Scientist: The target is a DUF7689 domain-containing protein from Mycobacterium, or possibly one domain of it: MTYVDYPIDRLMSGPYSLGPRPGRYGYRAGTRGRIAEAMLETALPVLKRINYRIVLPKTEQYNCIAWAAGDQTRWWHPFAARAAGRRCAAHGLPDHCFWPLADYAHSMTTYIAAFETVGYRLCAFDPSPEPGIEKIALYQWPDLDGCSHAARQLPSGVWVSKVNDLPGIAHLRPSDLEGKQGYGQVVEYMFRRRPL

The starting binder is a nanobody: QVQLVESGGGLVQAGGSLRLSCAASGFTFSKYRMYWYRQAPGKEREWVAAISATGLLTRYADSVKGRFTISRDNAKNTVYLQMNSLKPEDTAVYYCNVEDVKSEEEIENYWGQGTQVTVSA

Folding the sequences together gives this model.
């Protein structure tokens, strides 16, 4: 299934806006769109209460961590370093799993170090878009070390989150996905110069 | 103008406790990670603890883990260091610090004047 509300390219420039939601004008909502929304809102109930658009297709090729790193070809998880030549599928992960470090501890410190391998650095706690700068937001559950989710800011200032193997969504603020029905709380922002 | 003012230092016997405070002004305190450093006579300044802007993430140097606790109150623009089970090796001037990372090449550090902590045997 490859449903999206519109292509993500719309968010690479232009104003800080999600635009109209497809099917909001009565009975024109497509069956694929309603199925995709139902799957997403079951997996991530906070979506029932926020304004979002589906902008990345459902896929197992990459997860939220990989998306934030700019990698749409691999599933980023610390266990990939632990697998030590075994198939990742034997441990409940896609076979194309990856981790850029030898350290496979599931801790926020380790996730920050992983993002540093692709040029991110910790920055002020400020989600505001800055010209030429790409930001990610790192989420953590209360009382559970490790990164629960990562979102990436596009040049328009809109944020995009991949939801496991489900579609990726555009949302206006990192705080939209906070809470028990979301991903916990944003605990850090990191930034890098946008790739050409 | 960024200002950081440390207080709460003093003389204490080994095994005792002290609570340091750092009052911050001149910037949006709730947006910035805060640090404690210390410097013993004749030694380089060393990192002690860090706390994220929200207070949800704390980190400690190995030498102080389990004894020191960093905290912050964003309503009061203040960061704290609770120091328990103090040892003579903890004797130093303690500094509050904030980093303003503007770019990969432009990192500005601001320091307070420090507060002396002396731990007697």
């Amino acid at each position: 299934m490859t449903y999206v509300d519109y292509p993500i390219d719309r968010l690479m420039s232009g104003p800080y806006s999600l635009g109209p939601r497809p099917g909001r004008y009565g009975y024109r909502a497509g069956t694929r769109g309603r199925i995709a929304e139902a799957m997403l809102e079951t997996a991530l109930p906070v979506l029932k209460r926020i304004n979002y658009r589906i902008v990345l297709p459902k896929t197992e090729q990459y997860n939220c961590i990989a998306w934030a790193a700019g990698d749409q070809t691999r599933w980023w998880h610390p266990f990939a370093a632990r697998a030590a030549g075994r198939r990742c599928a034997a441990h409940g992960l896609p076979d194309h799993c990856f981790w850029p470090l030898a350290d496979y501890a599931h801790s926020m410190t380790t996730y920050i170090a992983a993002f540093e391998t692709v040029g991110y650095r910790l920055c002020a706690f400020d989600p505001s878009p800055e010209p030429g700068i790409e930001k990610i937001a790192l989420y953590q559950w209360p009382d559970l070390d490790g990164c629960s989710h990562a979102a990436r800011q596009l040049p328009s200032g809109v944020w995009v989150s991949k939801v496991n193997d489900l579609p990726g969504i555009a949302h206006l603020r990192p705080s939209d996905l906070e809470g028990k029905q979301g991903y916990g709380q944003v605990v850090e922002y990191m930034f890098r110069r946008r790739p050409l | 103008q960024v200002q950081l003012v440390e207080s709460g230092g003093g003389l204490v016997q080994a095994g005792g406790s002290l609570r340091l405070s750092c009052a911050a002004s001149g910037f949006t305190f709730s947006k910035y990670r805060m640090y404690w450093y210390r410097q013993a006579p004749g030694k380089e300044r060393e990192w002690v603890a860090a706390i994220s802007a929200t207070g949800l993430l704390t980190r400690y140097a190995d030498s102080v883990k389990g004894r020191f606790t960093i905290s912050r109150d964003n309503a009061k623009n203040t960061v704290y260091l609770q120091m328990n089970s103090l040892k003579p090796e903890d004797t130093a001037v303690y500094y509050c610090n904030v980093e303003d990372v503007k770019s990969e090449e432009e990192i500005e550090n601001y320091w307070g004047q420090g507060t002396q902590v002396t731990v007697s045997a």

With residues numbered sequentially along each chain, where do they meet?

Colleague: The site spans a target loop from R121 to F125, strands bearing I133, Q185 to E188 and F191 to R193, and nearby E178 and helical M108. Nothing here has been made or tested; structures and binding effects alike are predictions. Each design builds on the best so far, the parent sequence.

Scientist: Would T54K+L56R+E108Y be a step backward for this binder?

Colleague: No, a predicted step forward, and it becomes the parent sequence. In CDR2, R56 keeps leucine's contacts with target Q185 and V187, adding a salt bridge to E178 and a hydrogen bond to V186's backbone. K54 rests on target F125 as threonine did, binder position 108 still has no steady contact, and binder K31 loses target D126. Arginine's long, charged side chain plausibly helps, though the replacements come together.

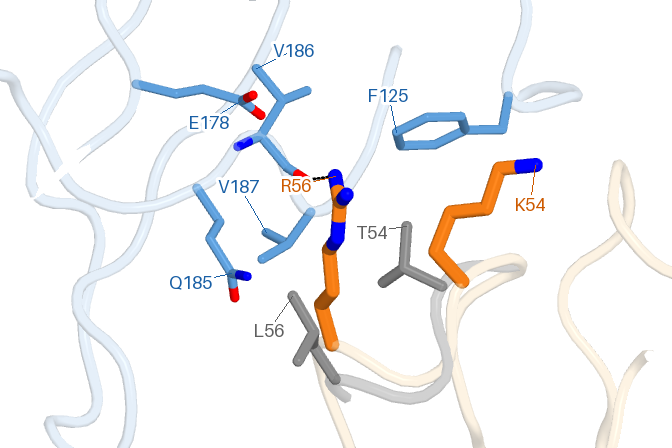
L56R and T54K near target F125, E178 and Q185 to V187, with old side chains gray, new ones orange and target residues blue. Each close-up shows one of several predicted models, with close polar atoms joined by dashes; a bond that most other predictions lack is treated as absent in the text.

Scientist: Would E104P tighten or loosen the grip on the target?

Colleague: Tighten it greatly, in the prediction, so it is kept. This CDR3 glutamate had no stable contact. Proline nestles against target I133, F191, R192 and R193, with a backbone hydrogen bond to R121, while binder E105 pairs with R193. The ring probably fills a hydrophobic patch and stiffens the loop.

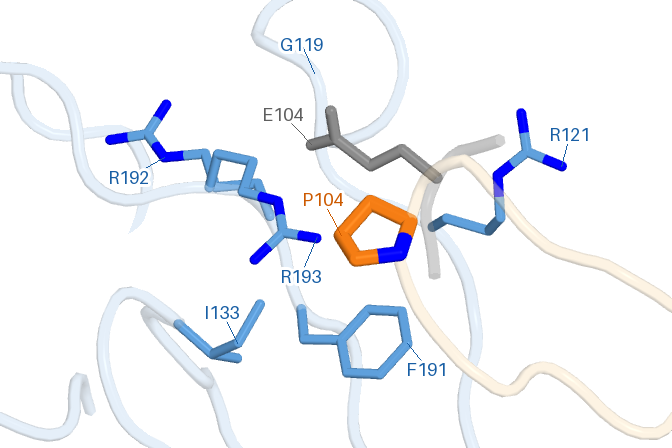
E104P with target R121, I133 and F191 to R193.

Scientist: Is K31I+V101T deleterious to binding?

Colleague: No, it is predicted to be advantageous, and both join the parent sequence. In CDR1, I31 keeps the backbone hydrogen bond to target F125 and adds nonpolar packing against it. In CDR3, T101 touches target F191 as valine did, but also hydrogen-bonds to L122's backbone. Either could outweigh the loss of binder P104's bond to R121.

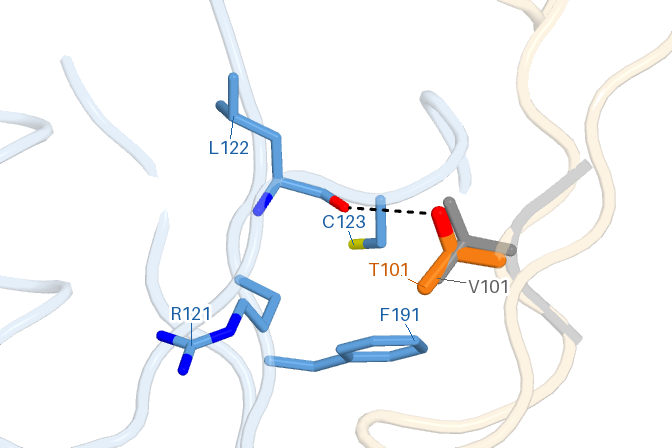
V101T with target R121 to C123 and F191.

Scientist: How would you characterise the impact of K54T on the bound state?

Colleague: It is predicted to be destabilised, so lysine stays. Both residues lie against target F125, but with threonine, binder R56 loses touch with target V187. Lysine may help position its neighbour.

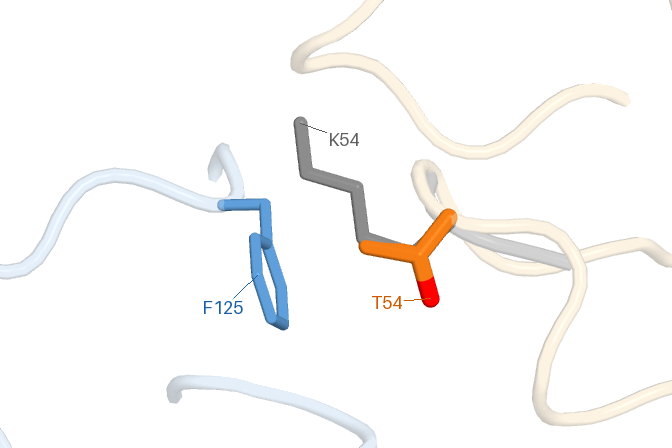
K54T beside target F125.

Scientist: True or false: R33E+L57V+P104V would boost affinity.

Colleague: False; predicted affinity falls sharply, and no reliable pose emerges. In the parent sequence, R33 of CDR1 touches target L122 and forms a salt bridge with E188, which glutamate would probably repel. L57's packing on target M108, V187 and E188 is also at stake, as is the proline's, so blame cannot be apportioned.

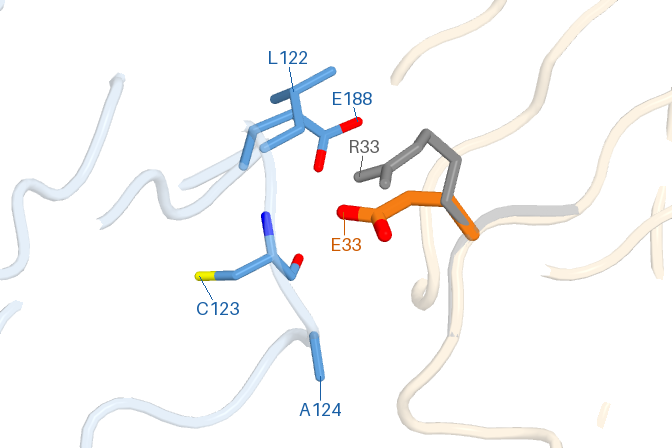
R33E, laid onto the parent pose, with target L122 to A124 and E188.

Scientist: Explain what R33M+R59H+P104G does to binding.

Colleague: It severely impairs predicted binding, leaving the placement uncertain. Methionine cannot form the salt bridge to target E188, and glycine has no ring to lay on F191. Binder R59 only grazed target T109, I112 and L122, so it seems a lesser suspect.

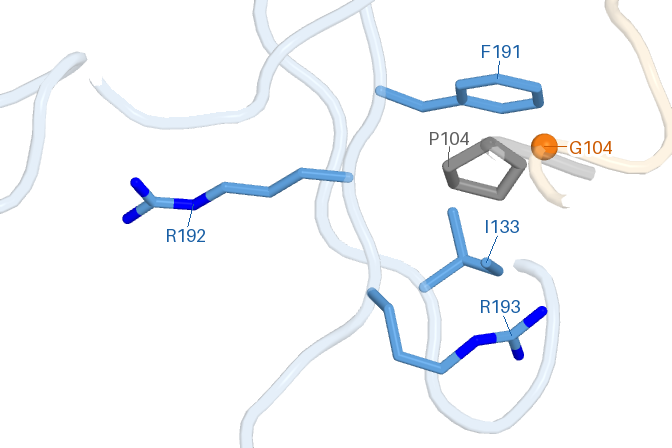
P104G, laid onto the parent pose, with target I133 and F191 to R193.

Scientist: Would L57T+S103E set the binder back?

Colleague: Yes, predicted binding worsens greatly, and the pose shifts. T57 trades leucine's packing on target M108, V187 and E188 for a hydrogen bond to Q140. E103 forms a salt bridge with target R193, which serine merely brushed. These polar gains apparently cannot replace the original fit.

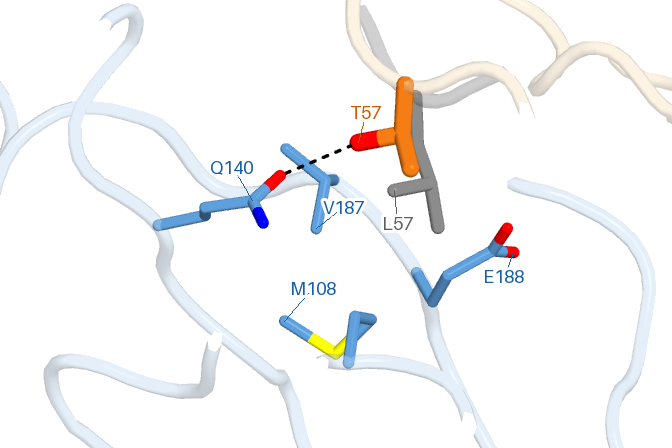
L57T with target M108, Q140, V187 and E188.

Scientist: Would S103G+P104E tighten or loosen the grip?

Colleague: Loosen it drastically, by prediction, with no dependable pose. Restoring glutamate gives up the proline that sat against target I133, F191 and R192. Binder S103 made little contact, but glycine there may slacken the loop further.

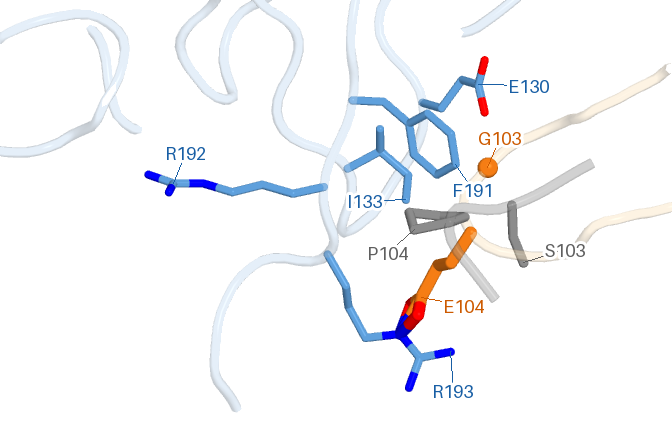
P104E and S103G with target E130, I133 and F191 to R193.

Scientist: Is I31F+A53I+E105R deleterious?

Colleague: Yes, strongly so in the prediction, which finds no convincing arrangement. Binder I31 and A53 both lie against target F125, where bulkier residues may crowd. E105R also turns a salt bridge with target R193 into a likely repulsion.

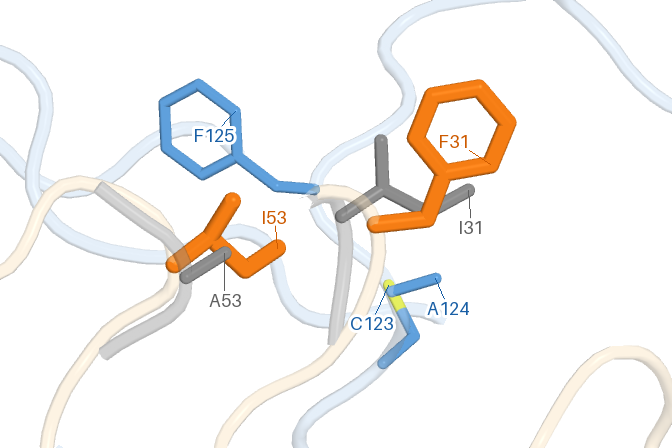
I31F and A53I, laid onto the parent pose, with target C123 to F125.

Scientist: How does R33V+K54R+R59K affect the bound state?

Colleague: It is predicted to be heavily destabilised, with no trustworthy pose. K54R, beside target F125, and the peripheral R59K both preserve charge. Valine cannot pair with target E188, making R33V the likeliest cause, though it is not isolated.

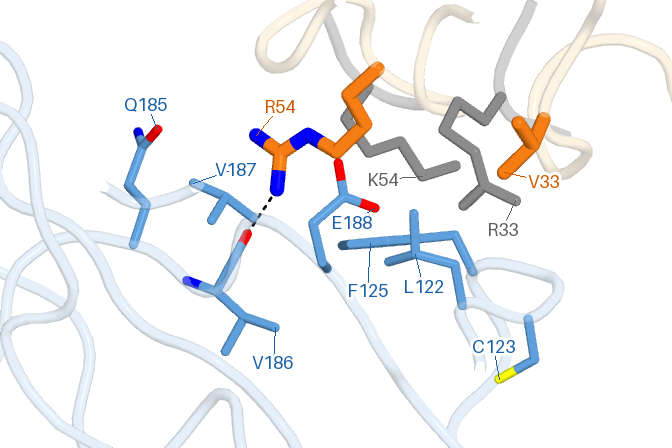
R33V and K54R with target L122, C123, F125 and Q185 to E188.

Scientist: True or false: Y32R+R33Y+P104T would raise affinity.

Colleague: False; computed affinity drops steeply, and the binder has no clear placement. The design removes the tyrosine resting on target A124, the arginine paired with E188 and the proline against F191. Moving the positive charge one position along does not appear to compensate.

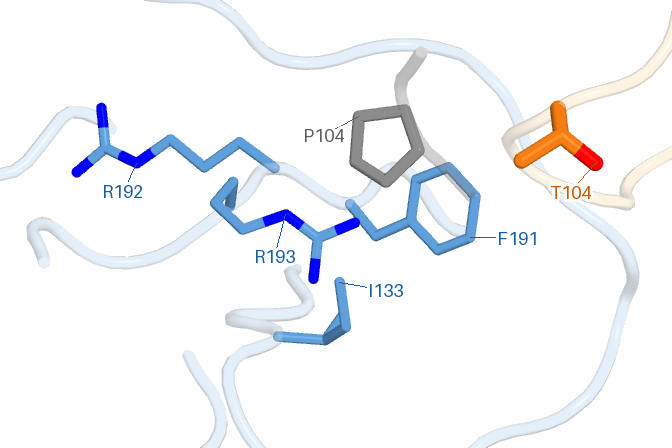
P104T, laid onto the parent pose, with target I133 and F191 to R193.

Scientist: Explain what I31H+S103T does to binding.

Colleague: It impairs predicted binding. H31 retains the backbone hydrogen bond to target F125 but loses isoleucine's packing there. T103, like serine, hardly reaches target F191 and R193, so the lost nonpolar contact is the more plausible explanation.

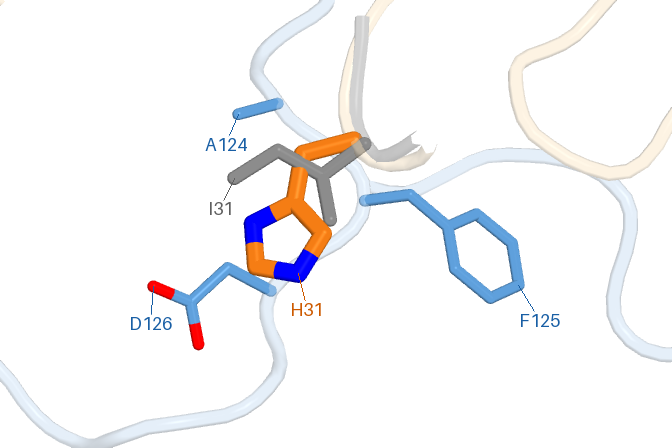
I31H with target A124 to D126.

Scientist: Would I31L+L57S+P104T be a step backward?

Colleague: Yes, a large one in the prediction, with no credible pose. I31L is a mild change beside target F125. The other replacements put small polar residues where leucine met target M108 and V187 and proline met I133 and F191, probably weakening both hydrophobic patches.

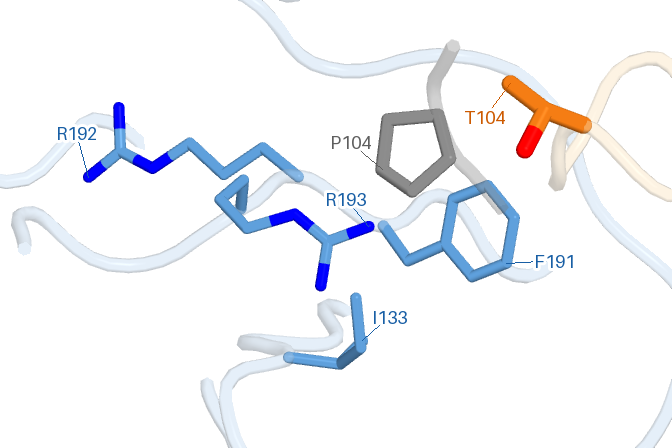
P104T in this design, laid onto the parent pose, with target I133 and F191 to R193.

Scientist: Would T101I tighten or loosen the grip?

Colleague: The prediction is that it loosens. Isoleucine still meets target F191 but has no hydroxyl to bond with L122's backbone. Binder I107 gains contact with target R121, yet the lost hydrogen bond seems to matter more.

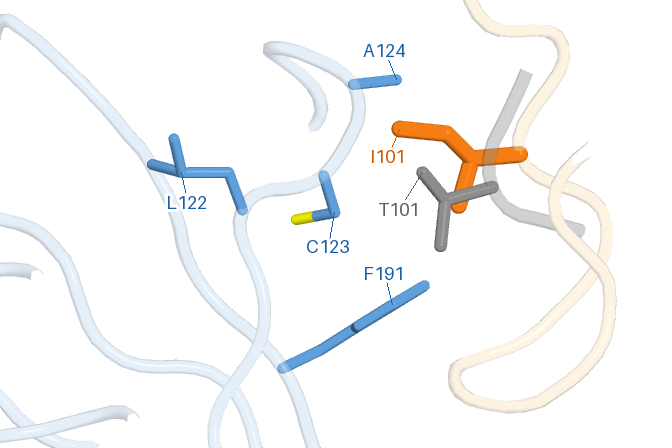
T101I with target L122 to A124 and F191.

Scientist: Is K54S+R56K+P104R deleterious?

Colleague: Yes, predicted binding suffers badly, and the pose is unresolved. Serine offers target F125 less surface, and lysine may not reproduce arginine's bonds to E178 and V186. Arginine in place of proline also brings positive charge near target R192 and R193. Any of these could contribute.

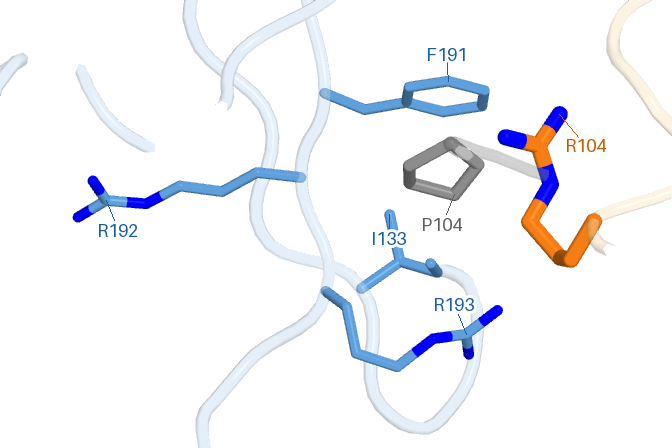
P104R, laid onto the parent pose, with target I133 and F191 to R193.

Scientist: What is the impact of S103Y+P104M on the bound state?

Colleague: It is greatly destabilised in the prediction. M104 touches target F191 and makes a backbone hydrogen bond to R121, but loses proline's contacts with I133 and R192. Y103 finds no lasting partner, while binder I107 reaches R121. Hydrophobicity alone may not substitute for proline's shape, though tyrosine could share the blame.

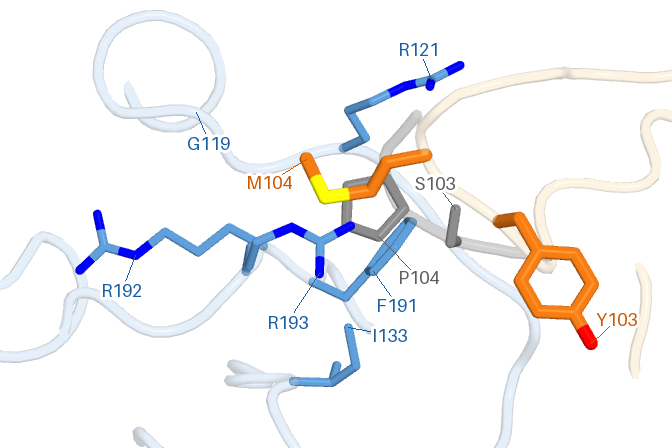
P104M and S103Y with target R121, I133 and F191 to R193.

Scientist: True or false: T101D would boost affinity.

Colleague: False; predicted affinity goes far down. Aspartate keeps contact with target F191 and gains a salt bridge to R121, but loses the bond to L122's backbone. Partly burying a charge beside an aromatic ring may cost more than the salt bridge returns.

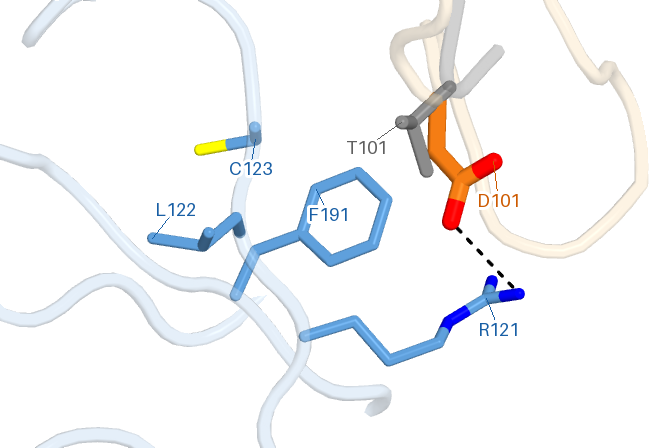
T101D with target R121 to C123 and F191.

Scientist: Explain what R56S does to binding.

Colleague: It impairs modelled binding. Serine only skims target Q140, Q185 and V187, giving up the E178 salt bridge and V186 hydrogen bond. Binder I107's new contact with target R121 does not make up for it. Arginine's length and charge both seem useful here.

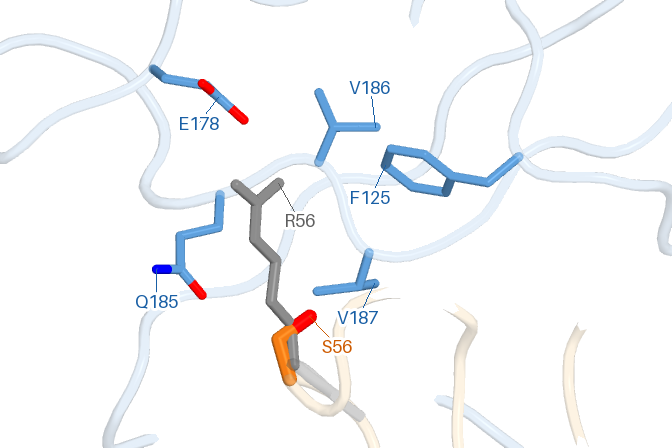
R56S with target F125, E178 and Q185 to V187.

Scientist: Which design comes out best?

Colleague: The parent sequence carrying K31I+T54K+L56R+V101T+E104P+E108Y. It has a confidently modelled interface and is predicted to bind far better than the start: QVQLVESGGGLVQAGGSLRLSCAASGFTFSIYRMYWYRQAPGKEREWVAAISAKGRLTRYADSVKGRFTISRDNAKNTVYLQMNSLKPEDTAVYYCNVEDTKSPEEIYNYWGQGTQVTVSA

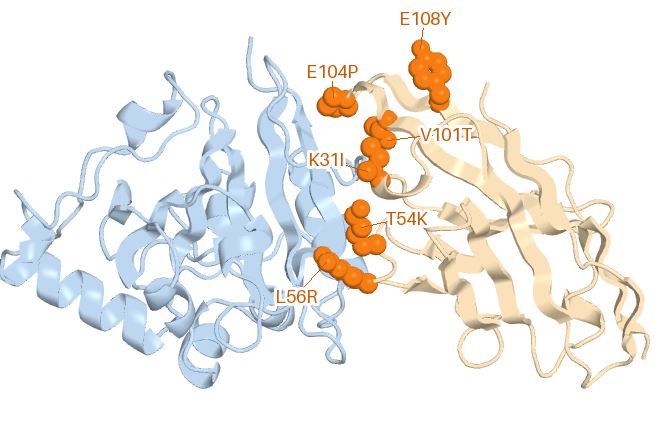
The final complex, with the target pale blue, the binder pale orange and side chains that differ from the start as orange spheres.

Scientist: So what does this target want from a binder?

Colleague: The predictions favor a compact, rigid proline at 104 against target I133, F191 and R192, and threonine at 101, whose neutral hydroxyl can reach L122's backbone. They favor arginine at 56, spanning to target E178 and V186, and lysine over threonine at 54.

With support only from combined replacements, they also favor isoleucine at 31 and small A53 against target F125, leucine at 57 against M108 and V187, and the pairing of binder R33 with target E188 and binder E105 with target R193.

They argue against reversing those charges, crowding F125, putting aspartate at 101, and trading close packing for polar contacts. A new salt bridge alone does not make a better design.